# Shaping a nanobody interface against ArdR

The starting design was a 119-residue nanobody modelled against the antirestriction protein ArdR from the Pseudomonas syringae group. All structures and effects described here were computed by a prediction model, not measured, and real binding may differ.

Target sequence: MQQLIEALRSTAAKWRAGNLEYREGVVLIWQGAVYGWKDSLRDPSDENPGVYAVNETDHIFIAEGGDECNGAKCWVAAVLDNK

Starting nanobody: QVQLQESGGGLVQAGGSLRLSCAASGSSFSFDEMGWYRQAPGKLRELVAAIFIPGGKDYADSVKGRFTISRDNAKNTVYLQMNSLKAEDTAVYYCNAKNFAPGGTEDYWGQGTQVTVSS

This is the structural model for those sequences.
Amino acid sequence: MQQLIEALRSTAAKWRAGNLEYREGVVLIWQGAVYGWKDSLRDPSDENPGVYAVNETDHIFIAEGGDECNGAKCWVAAVLDNK
Amino acid sequence: QVQLQESGGGLVQAGGSLRLSCAASGSSFSFDEMGWYRQAPGKLRELVAAIFIPGGKDYADSVKGRFTISRDNAKNTVYLQMNSLKAEDTAVYYCNAKNFAPGGTEDYWGQGTQVTVSS
Repeated sequence: MQQLIEALRSTAAKWRAGNLEYREGVVLIWQGAVYGWKDSLRDPSDENPGVYAVNETDHIFIAEGGDECNGAKCWVAAVLDNK
Repeated sequence: QVQLQESGGGLVQAGGSLRLSCAASGSSFSFDEMGWYRQAPGKLRELVAAIFIPGGKDYADSVKGRFTISRDNAKNTVYLQMNSLKAEDTAVYYCNAKNFAPGGTEDYWGQGTQVTVSS
């Protein structure tokens, strides 16, 4: 979990550093690569279950529930487990 | 070089349907996002619908439930099924493809196809 969160944040940060016009919103990540950006976190039923979103303050969300035909049911925050 | 070619536009009666197609050439791989924007005279270009490589979508609120975007990766082609067309859907529709590269998003546009909805 911690390695995944760190990898997602790093991937999003590297992408934002080369894409300065894409401020705020959420960076969309699937299979370790950025595939999109949206100006807000919305409409989970439009998302393939299992994709990640990383906002501009490094909060991570996963599209959970549902299936490929109907999309996800919700965006769920990934909780940081600080030791 | 990447080229996007739209087809399927035209004149249609309100309440009718059209299906737009956009074929990409000059690329041996799929784009991260393909989609459709539209621009009516005197207005800004606006997103209509987009489809992302994992299968996710993004629709403008004004077209939800009426328009459906789909993609045929084997043909490198995106489609927009437009049902229940209204006069306010009249615009030039532009195909768009994007790769969200770390060094800067690559952005490609078609020439546009006119859709005119008569009452």

Numbering runs sequentially along each chain, without an antibody scheme.

All three binding loops met at target Y35. Binder D32 in CDR1 rested against it. In CDR2, F52 lay against target Y35, G36 and K38, and P54 against target W30, Y35 and V51. Binder K57 made backbone hydrogen bonds to target K38 and D46, while binder D58 and framework K64 formed salt bridges with target R42 and D43, respectively.

In CDR3, F100 covered target W15, Y35 and G36, and T105 touched target Y22. This loop's backbone was hydrogen-bonded to target W15 and N19.

## 1. D32N

The D32N variant was predicted to bind far less tightly than the reference, meaning the best design so far, here the starting one. Binder D32 had rested on target Y35, whereas the variant could not be placed with confidence. Asparagine keeps the size of aspartate but drops its charge, so charge may have mattered, though that contact does not explain why.

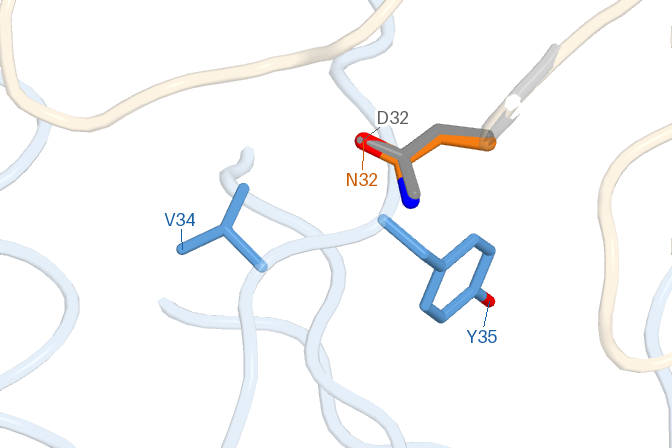
D32N beside target V34 and Y35, with the old side chain gray, the new one orange and target residues blue. Dashes in these pictures mark polar contacts in a single prediction; a bond that most other predictions lack is treated as absent in the text.

## 2. F52S

In the F52S variant, predicted recognition of the target was much poorer. The binder's ring had spanned target Y35, G36 and K38, and without it no reliable binding arrangement emerged. Serine is small and polar, and probably left that surface uncovered.

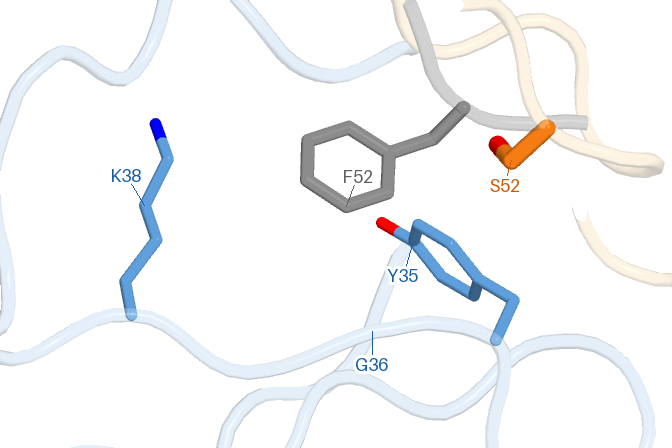
F52S with target Y35, G36 and K38.

## 3. F52H+D58S+F100L

With F52H+D58S+F100L, the nanobody was expected to bind far worse. These changes replaced both phenylalanines on target Y35 and removed the acid paired with target R42. The binder's placement became uncertain, and this trial alone could not apportion the blame.

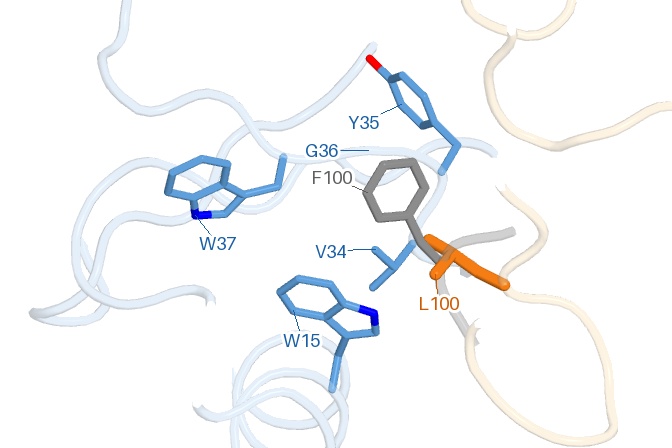
F100L, laid onto the earlier design's pose, with target W15, Y35 and G36.

## 4. F52M+D58F+F100W

Given F52M+D58F+F100W, the model expected greatly diminished binding. The same contacts with target W15, Y35 and R42 were at stake, and no convincing complex formed. All three new side chains were hydrophobic, which suggests that greasy bulk alone was insufficient.

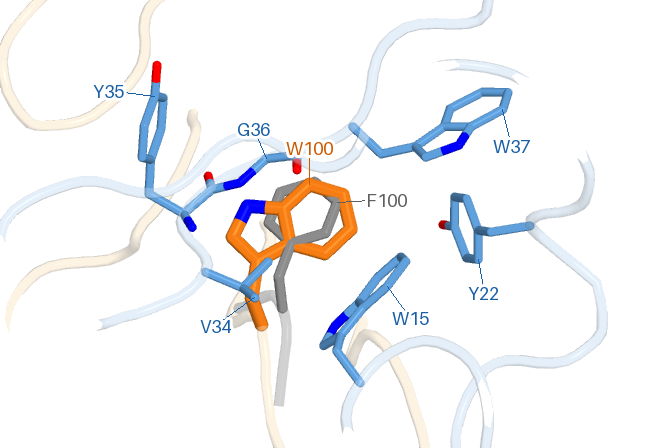
F100W, laid onto the earlier design's pose, with target W15, Y22 and Y35.

## 5. F52M

The F52M variant was computed to bind much less tightly than the reference. Even alone, this change left the binder without a dependable position. Flexible methionine presumably could not replace the flat face that F52 had offered target Y35 and G36.

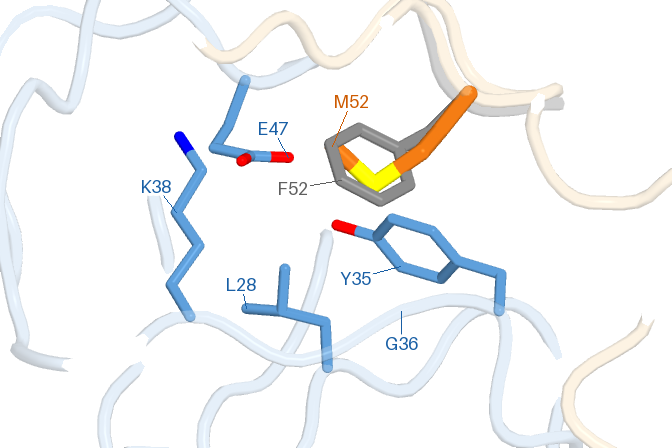
F52M near target Y35, G36 and K38.

## 6. Y59R

In the Y59R variant, modelled recognition improved, and it became the reference. Binder Y59 in CDR2 had only grazed target D46, but arginine formed a salt bridge with it. Binder K57 also settled against that aspartate, and binder G104 gained a backbone-to-backbone hydrogen bond with target G18. A long, positive side chain beside an acid plausibly drove the gain.

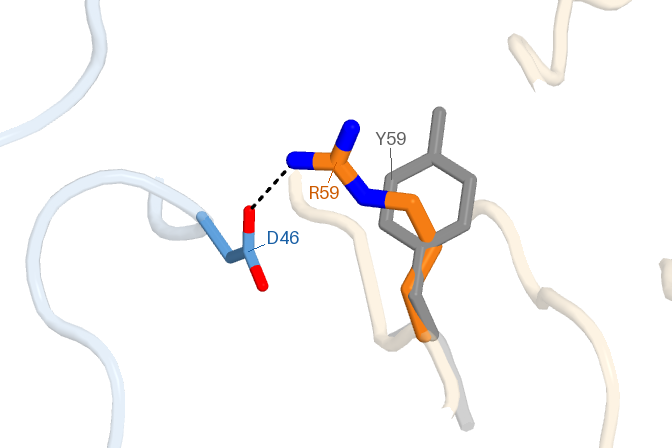
Y59R beside target D46.

## 7. A101L

With A101L, the nanobody was predicted to bind about equally well, and the change was not kept. Both residues at this CDR3 position bonded to target W15 and N19 through the backbone, which probably explains why side-chain size mattered little. The bond from binder G104 to target G18 disappeared without evident cost.

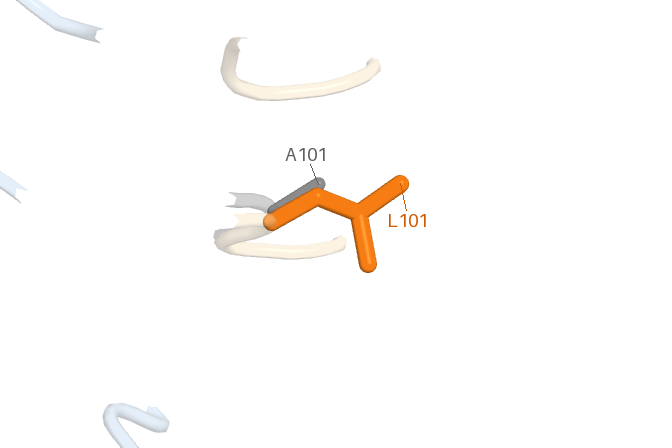
A101L, with no target residue close enough to be drawn.

## 8. F52R

Given F52R, expected binding fell sharply. Arginine still lay against target Y35 and added a salt bridge to target E47, but it brought positive charge close to target K38. Binder K57 and D58 lost their contacts with that lysine, and K57 its packing against target D46. Repulsion and the missing ring probably outweighed the new ion pair.

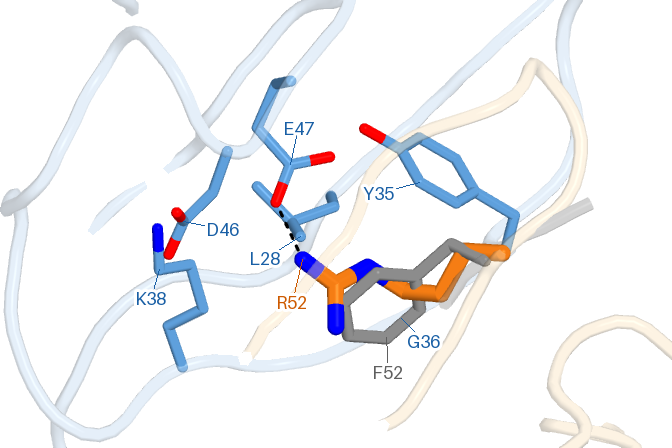
F52R among target Y35, K38, D46 and E47.

## 9. F100I

The F100I variant was predicted to hold the target far less tightly than the reference. Binder F100 had linked target W15, in a helix, with Y35 and G36, in a strand. With isoleucine, no trustworthy fit was found, perhaps because its short, branched side chain could not span them.

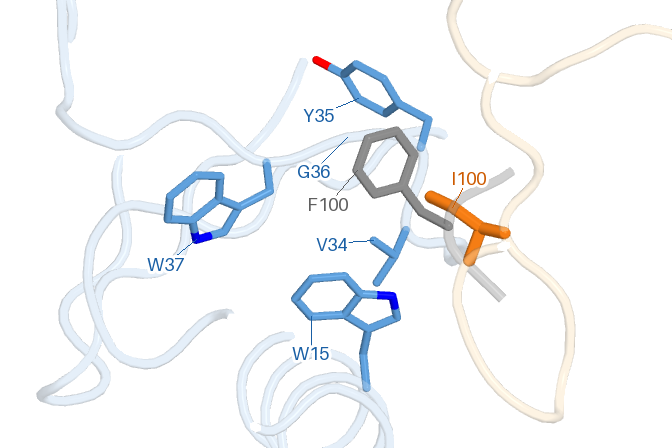
F100I, laid onto the earlier design's pose, with target W15, Y35 and G36.

## 10. G104S

In the G104S variant, computed recognition was much poorer. Binder G104 in CDR3 had bonded to the backbone of target G18, and the variant's position was unresolved. Trial 7 had lost that bond harmlessly, so a likelier cause was that the loop needed glycine's small size or backbone freedom.

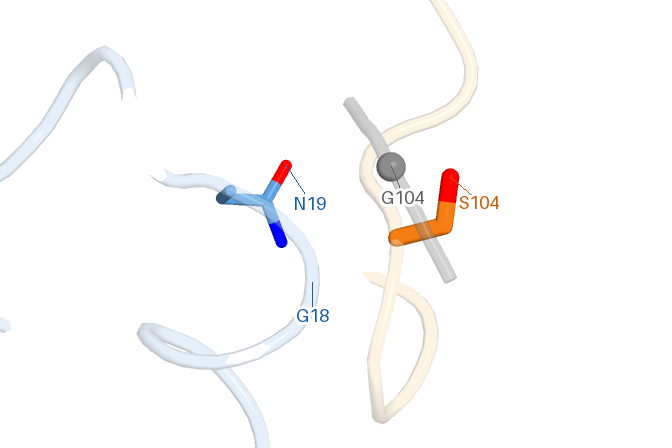
G104S beside target G18 and N19.

## 11. F100L

With F100L alone, the nanobody was expected to bind far worse. The model no longer placed it reliably, so this part of trial 3 was damaging by itself. Leucine is hydrophobic but lacks the broad ring that had covered target W15 and Y35.

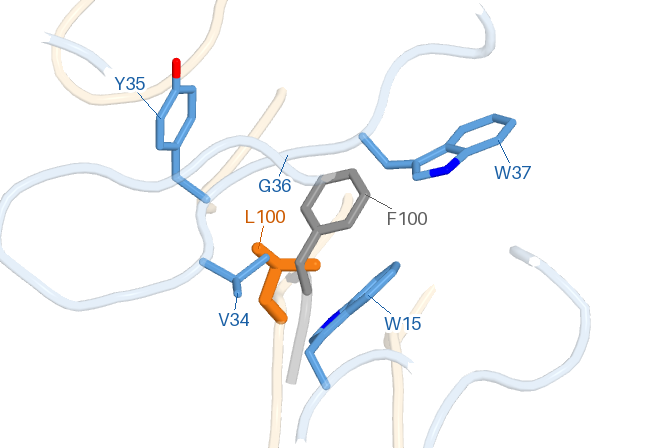
F100L, laid onto the earlier design's pose, near target W15, Y35 and W37.

## 12. F100N

Given F100N, the model expected much weaker binding. A small polar amide replaced the ring lying against target W15 and Y35, and no well-defined complex resulted. Together with isoleucine and leucine, this pointed to a need for phenylalanine's shape.

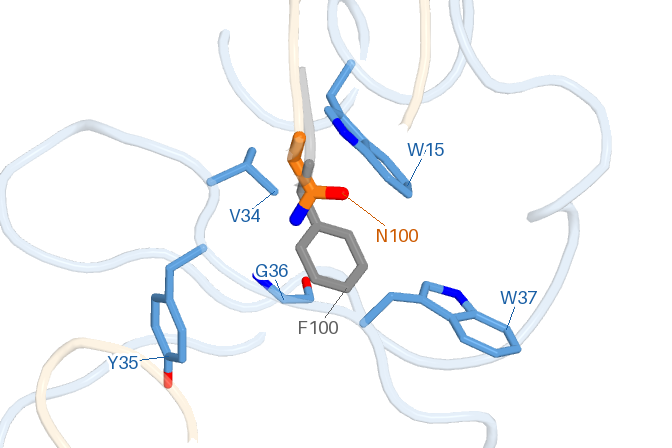
F100N, laid onto the earlier design's pose, with target W15, Y35 and G36.

## 13. G56M

The G56M variant was modelled as binding far less tightly than the reference. Binder G56 in CDR2 had only brushed target D46, E47 and N48, yet replacing it left the binding geometry in doubt. Methionine may have been too bulky, or may have distorted the loop.

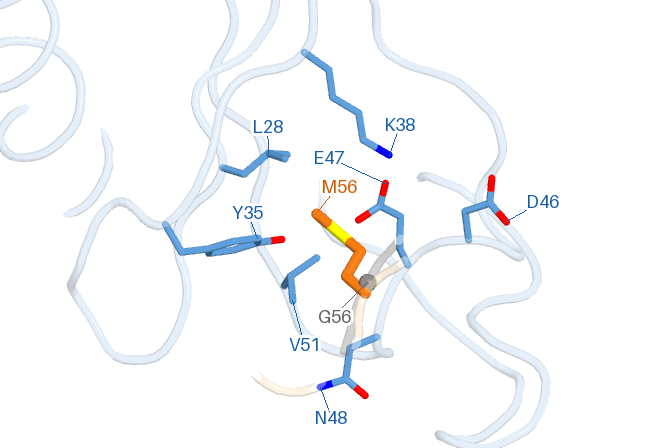
G56M, laid onto the earlier design's pose, near target D46, E47 and N48.

## 14. D58H

In the D58H variant, predicted recognition improved, making Y59R+D58H the reference. Aspartate had touched target K38 and paired with target R42. Histidine instead lay against target D46 and hydrogen-bonded to it.

The rest of CDR2 adjusted. F52 traded target G36 and K38 for D46, I53 met target Y35, P54 renewed its contact with target V51, and K57 lost its backbone bond to target K38. Offering the target's aspartate a hydrogen-bond donor in place of another acid may have been worth more than the old salt bridge.

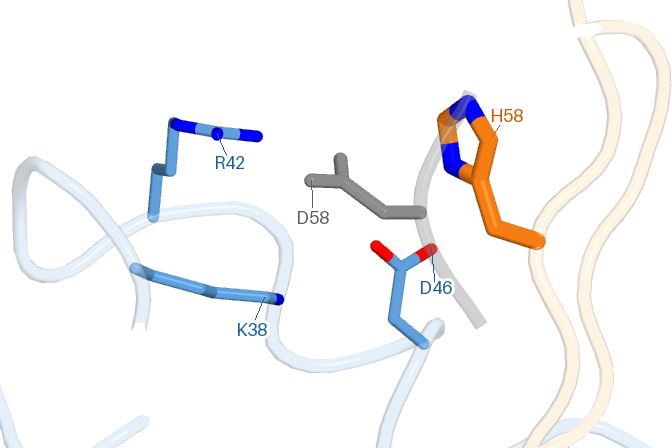
D58H with target K38, R42 and D46.

## 15. H58N

With H58N, the nanobody was predicted to bind worse, so histidine stayed. Asparagine left target D46, touching target K38 and hydrogen-bonding to target R42 instead. Binder F52 shifted from target D46 to L28, G36 and K38, and the contacts just gained by binder I53 and P54 vanished. This near reversal of trial 14 suggested that engaging target D46 was the more favorable arrangement.

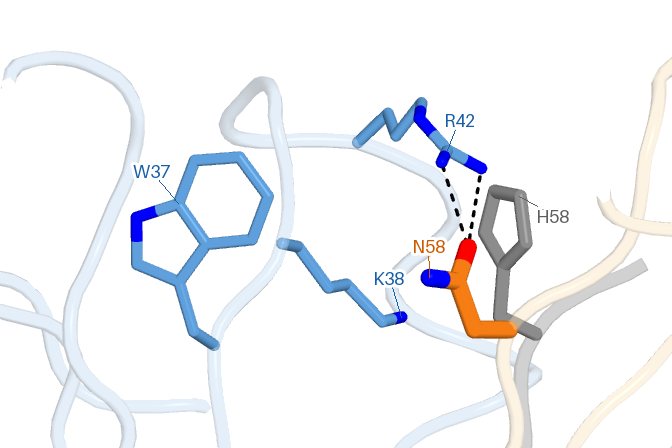
H58N, with the old binder laid onto the new pose, near target W37, K38 and R42.

## 16. D32G+I53F+F100M

Given D32G+I53F+F100M, expected binding was greatly diminished. All three original residues, one from each loop, had touched target Y35, and the variant found no credible placement. Earlier trials made binder positions 32 and 100 suspects, but none of these particular changes was tested alone.

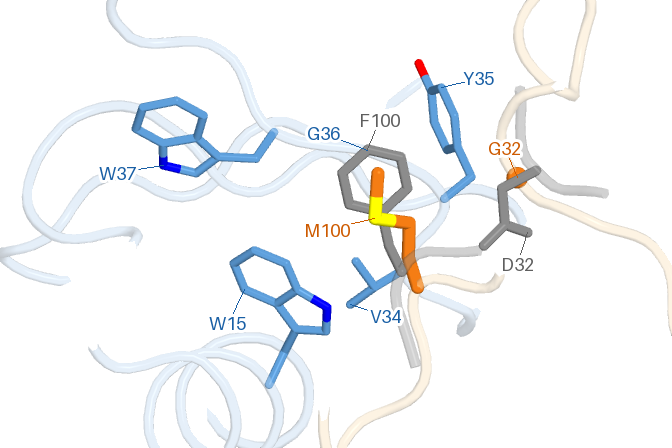
F100M and D32G with target W15, V34 and Y35.

## 17. H58F

The H58F variant was predicted to bind much less tightly than the reference. Phenylalanine kept a ring but could not supply histidine's hydrogen bond to target D46, and the complex became uncertain. Read alongside H58N, this suggested that the position benefited from ring shape and polarity together.

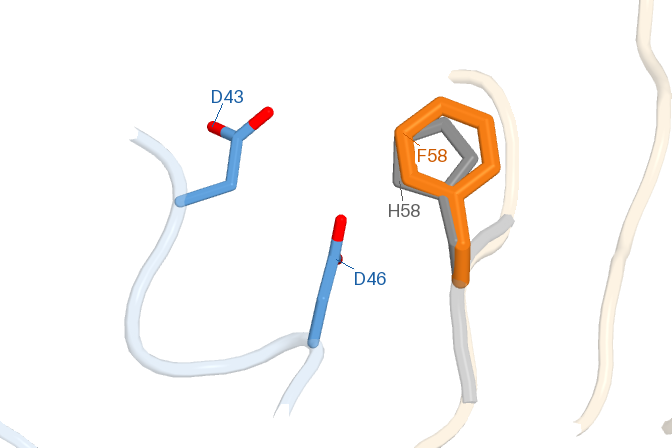
H58F, laid onto the earlier design's pose, beside target D43 and D46.

## 18. F52Y+I53R+T105V

In the F52Y+I53R+T105V variant, modelled recognition improved, and all three changes entered the reference. Binder Y52 kept a ring on target Y35 but no longer touched target D46. R53 retained isoleucine's contact with target Y35, reached target W30 and hydrogen-bonded to the backbone of target A33.

In CDR3, V105 gave up threonine's side-chain hydrogen bond to target N19 but kept the backbone one, and rested against target W15 as well as Y22. Binder P102 recovered its backbone bond to target N19. Wider coverage of the target's aromatic residues may have helped, though no single change could be credited.

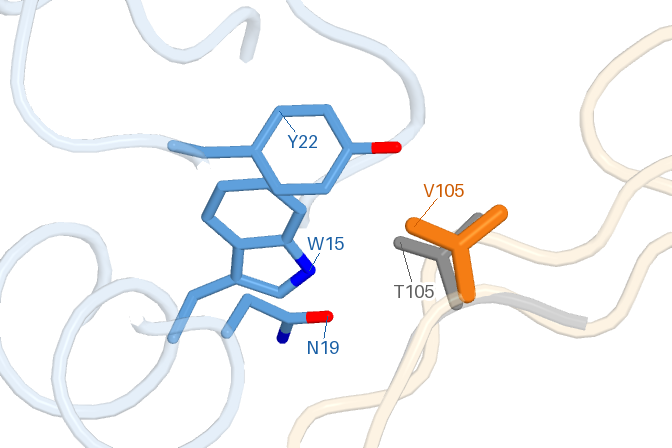
T105V with target W15, N19 and Y22.

## The resulting design

The best design overall came from trial 18 and carried F52Y+I53R+D58H+Y59R+T105V. It was predicted to bind far better than the start, with a confidently modelled interface.

Final nanobody: QVQLQESGGGLVQAGGSLRLSCAASGSSFSFDEMGWYRQAPGKLRELVAAIYRPGGKHRADSVKGRFTISRDNAKNTVYLQMNSLKAEDTAVYYCNAKNFAPGGVEDYWGQGTQVTVSS

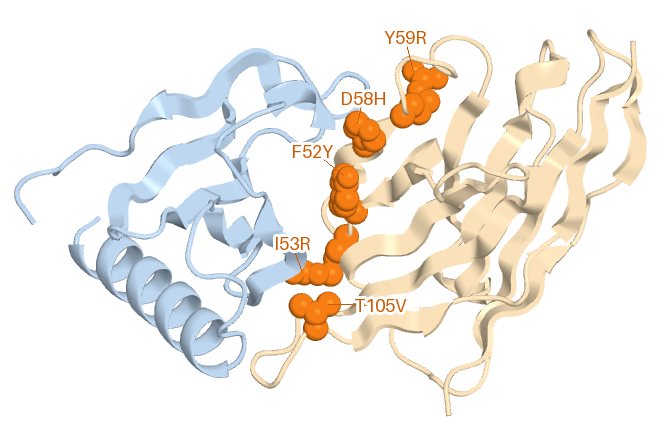
The whole final complex, with the target pale blue, the binder pale orange and side chains that differ from the start as orange spheres.

## What ArdR wants from a binder

The predictions favored close coverage of target Y35 and the aromatic residues W15 and W30. On the binder, that meant phenylalanine at 100, phenylalanine or tyrosine at 52, and aspartate at 32, supported by P54, which was never varied. Y52, R53 and V105 were favored as a group.

Near target D46, the predictions preferred histidine at binder position 58 and arginine at 59, although the latter's salt bridge was not among the final contacts. CDR3 held target W15 and N19 partly through its backbone, and position 101 tolerated leucine without benefit.

The predictions argued against non-aromatic residues at binder positions 52 and 100, positive charge at 52 beside target K38, and asparagine or phenylalanine in place of H58. They also favored leaving binder G56 and G104 as glycine: a residue that makes little contact is not necessarily free to change.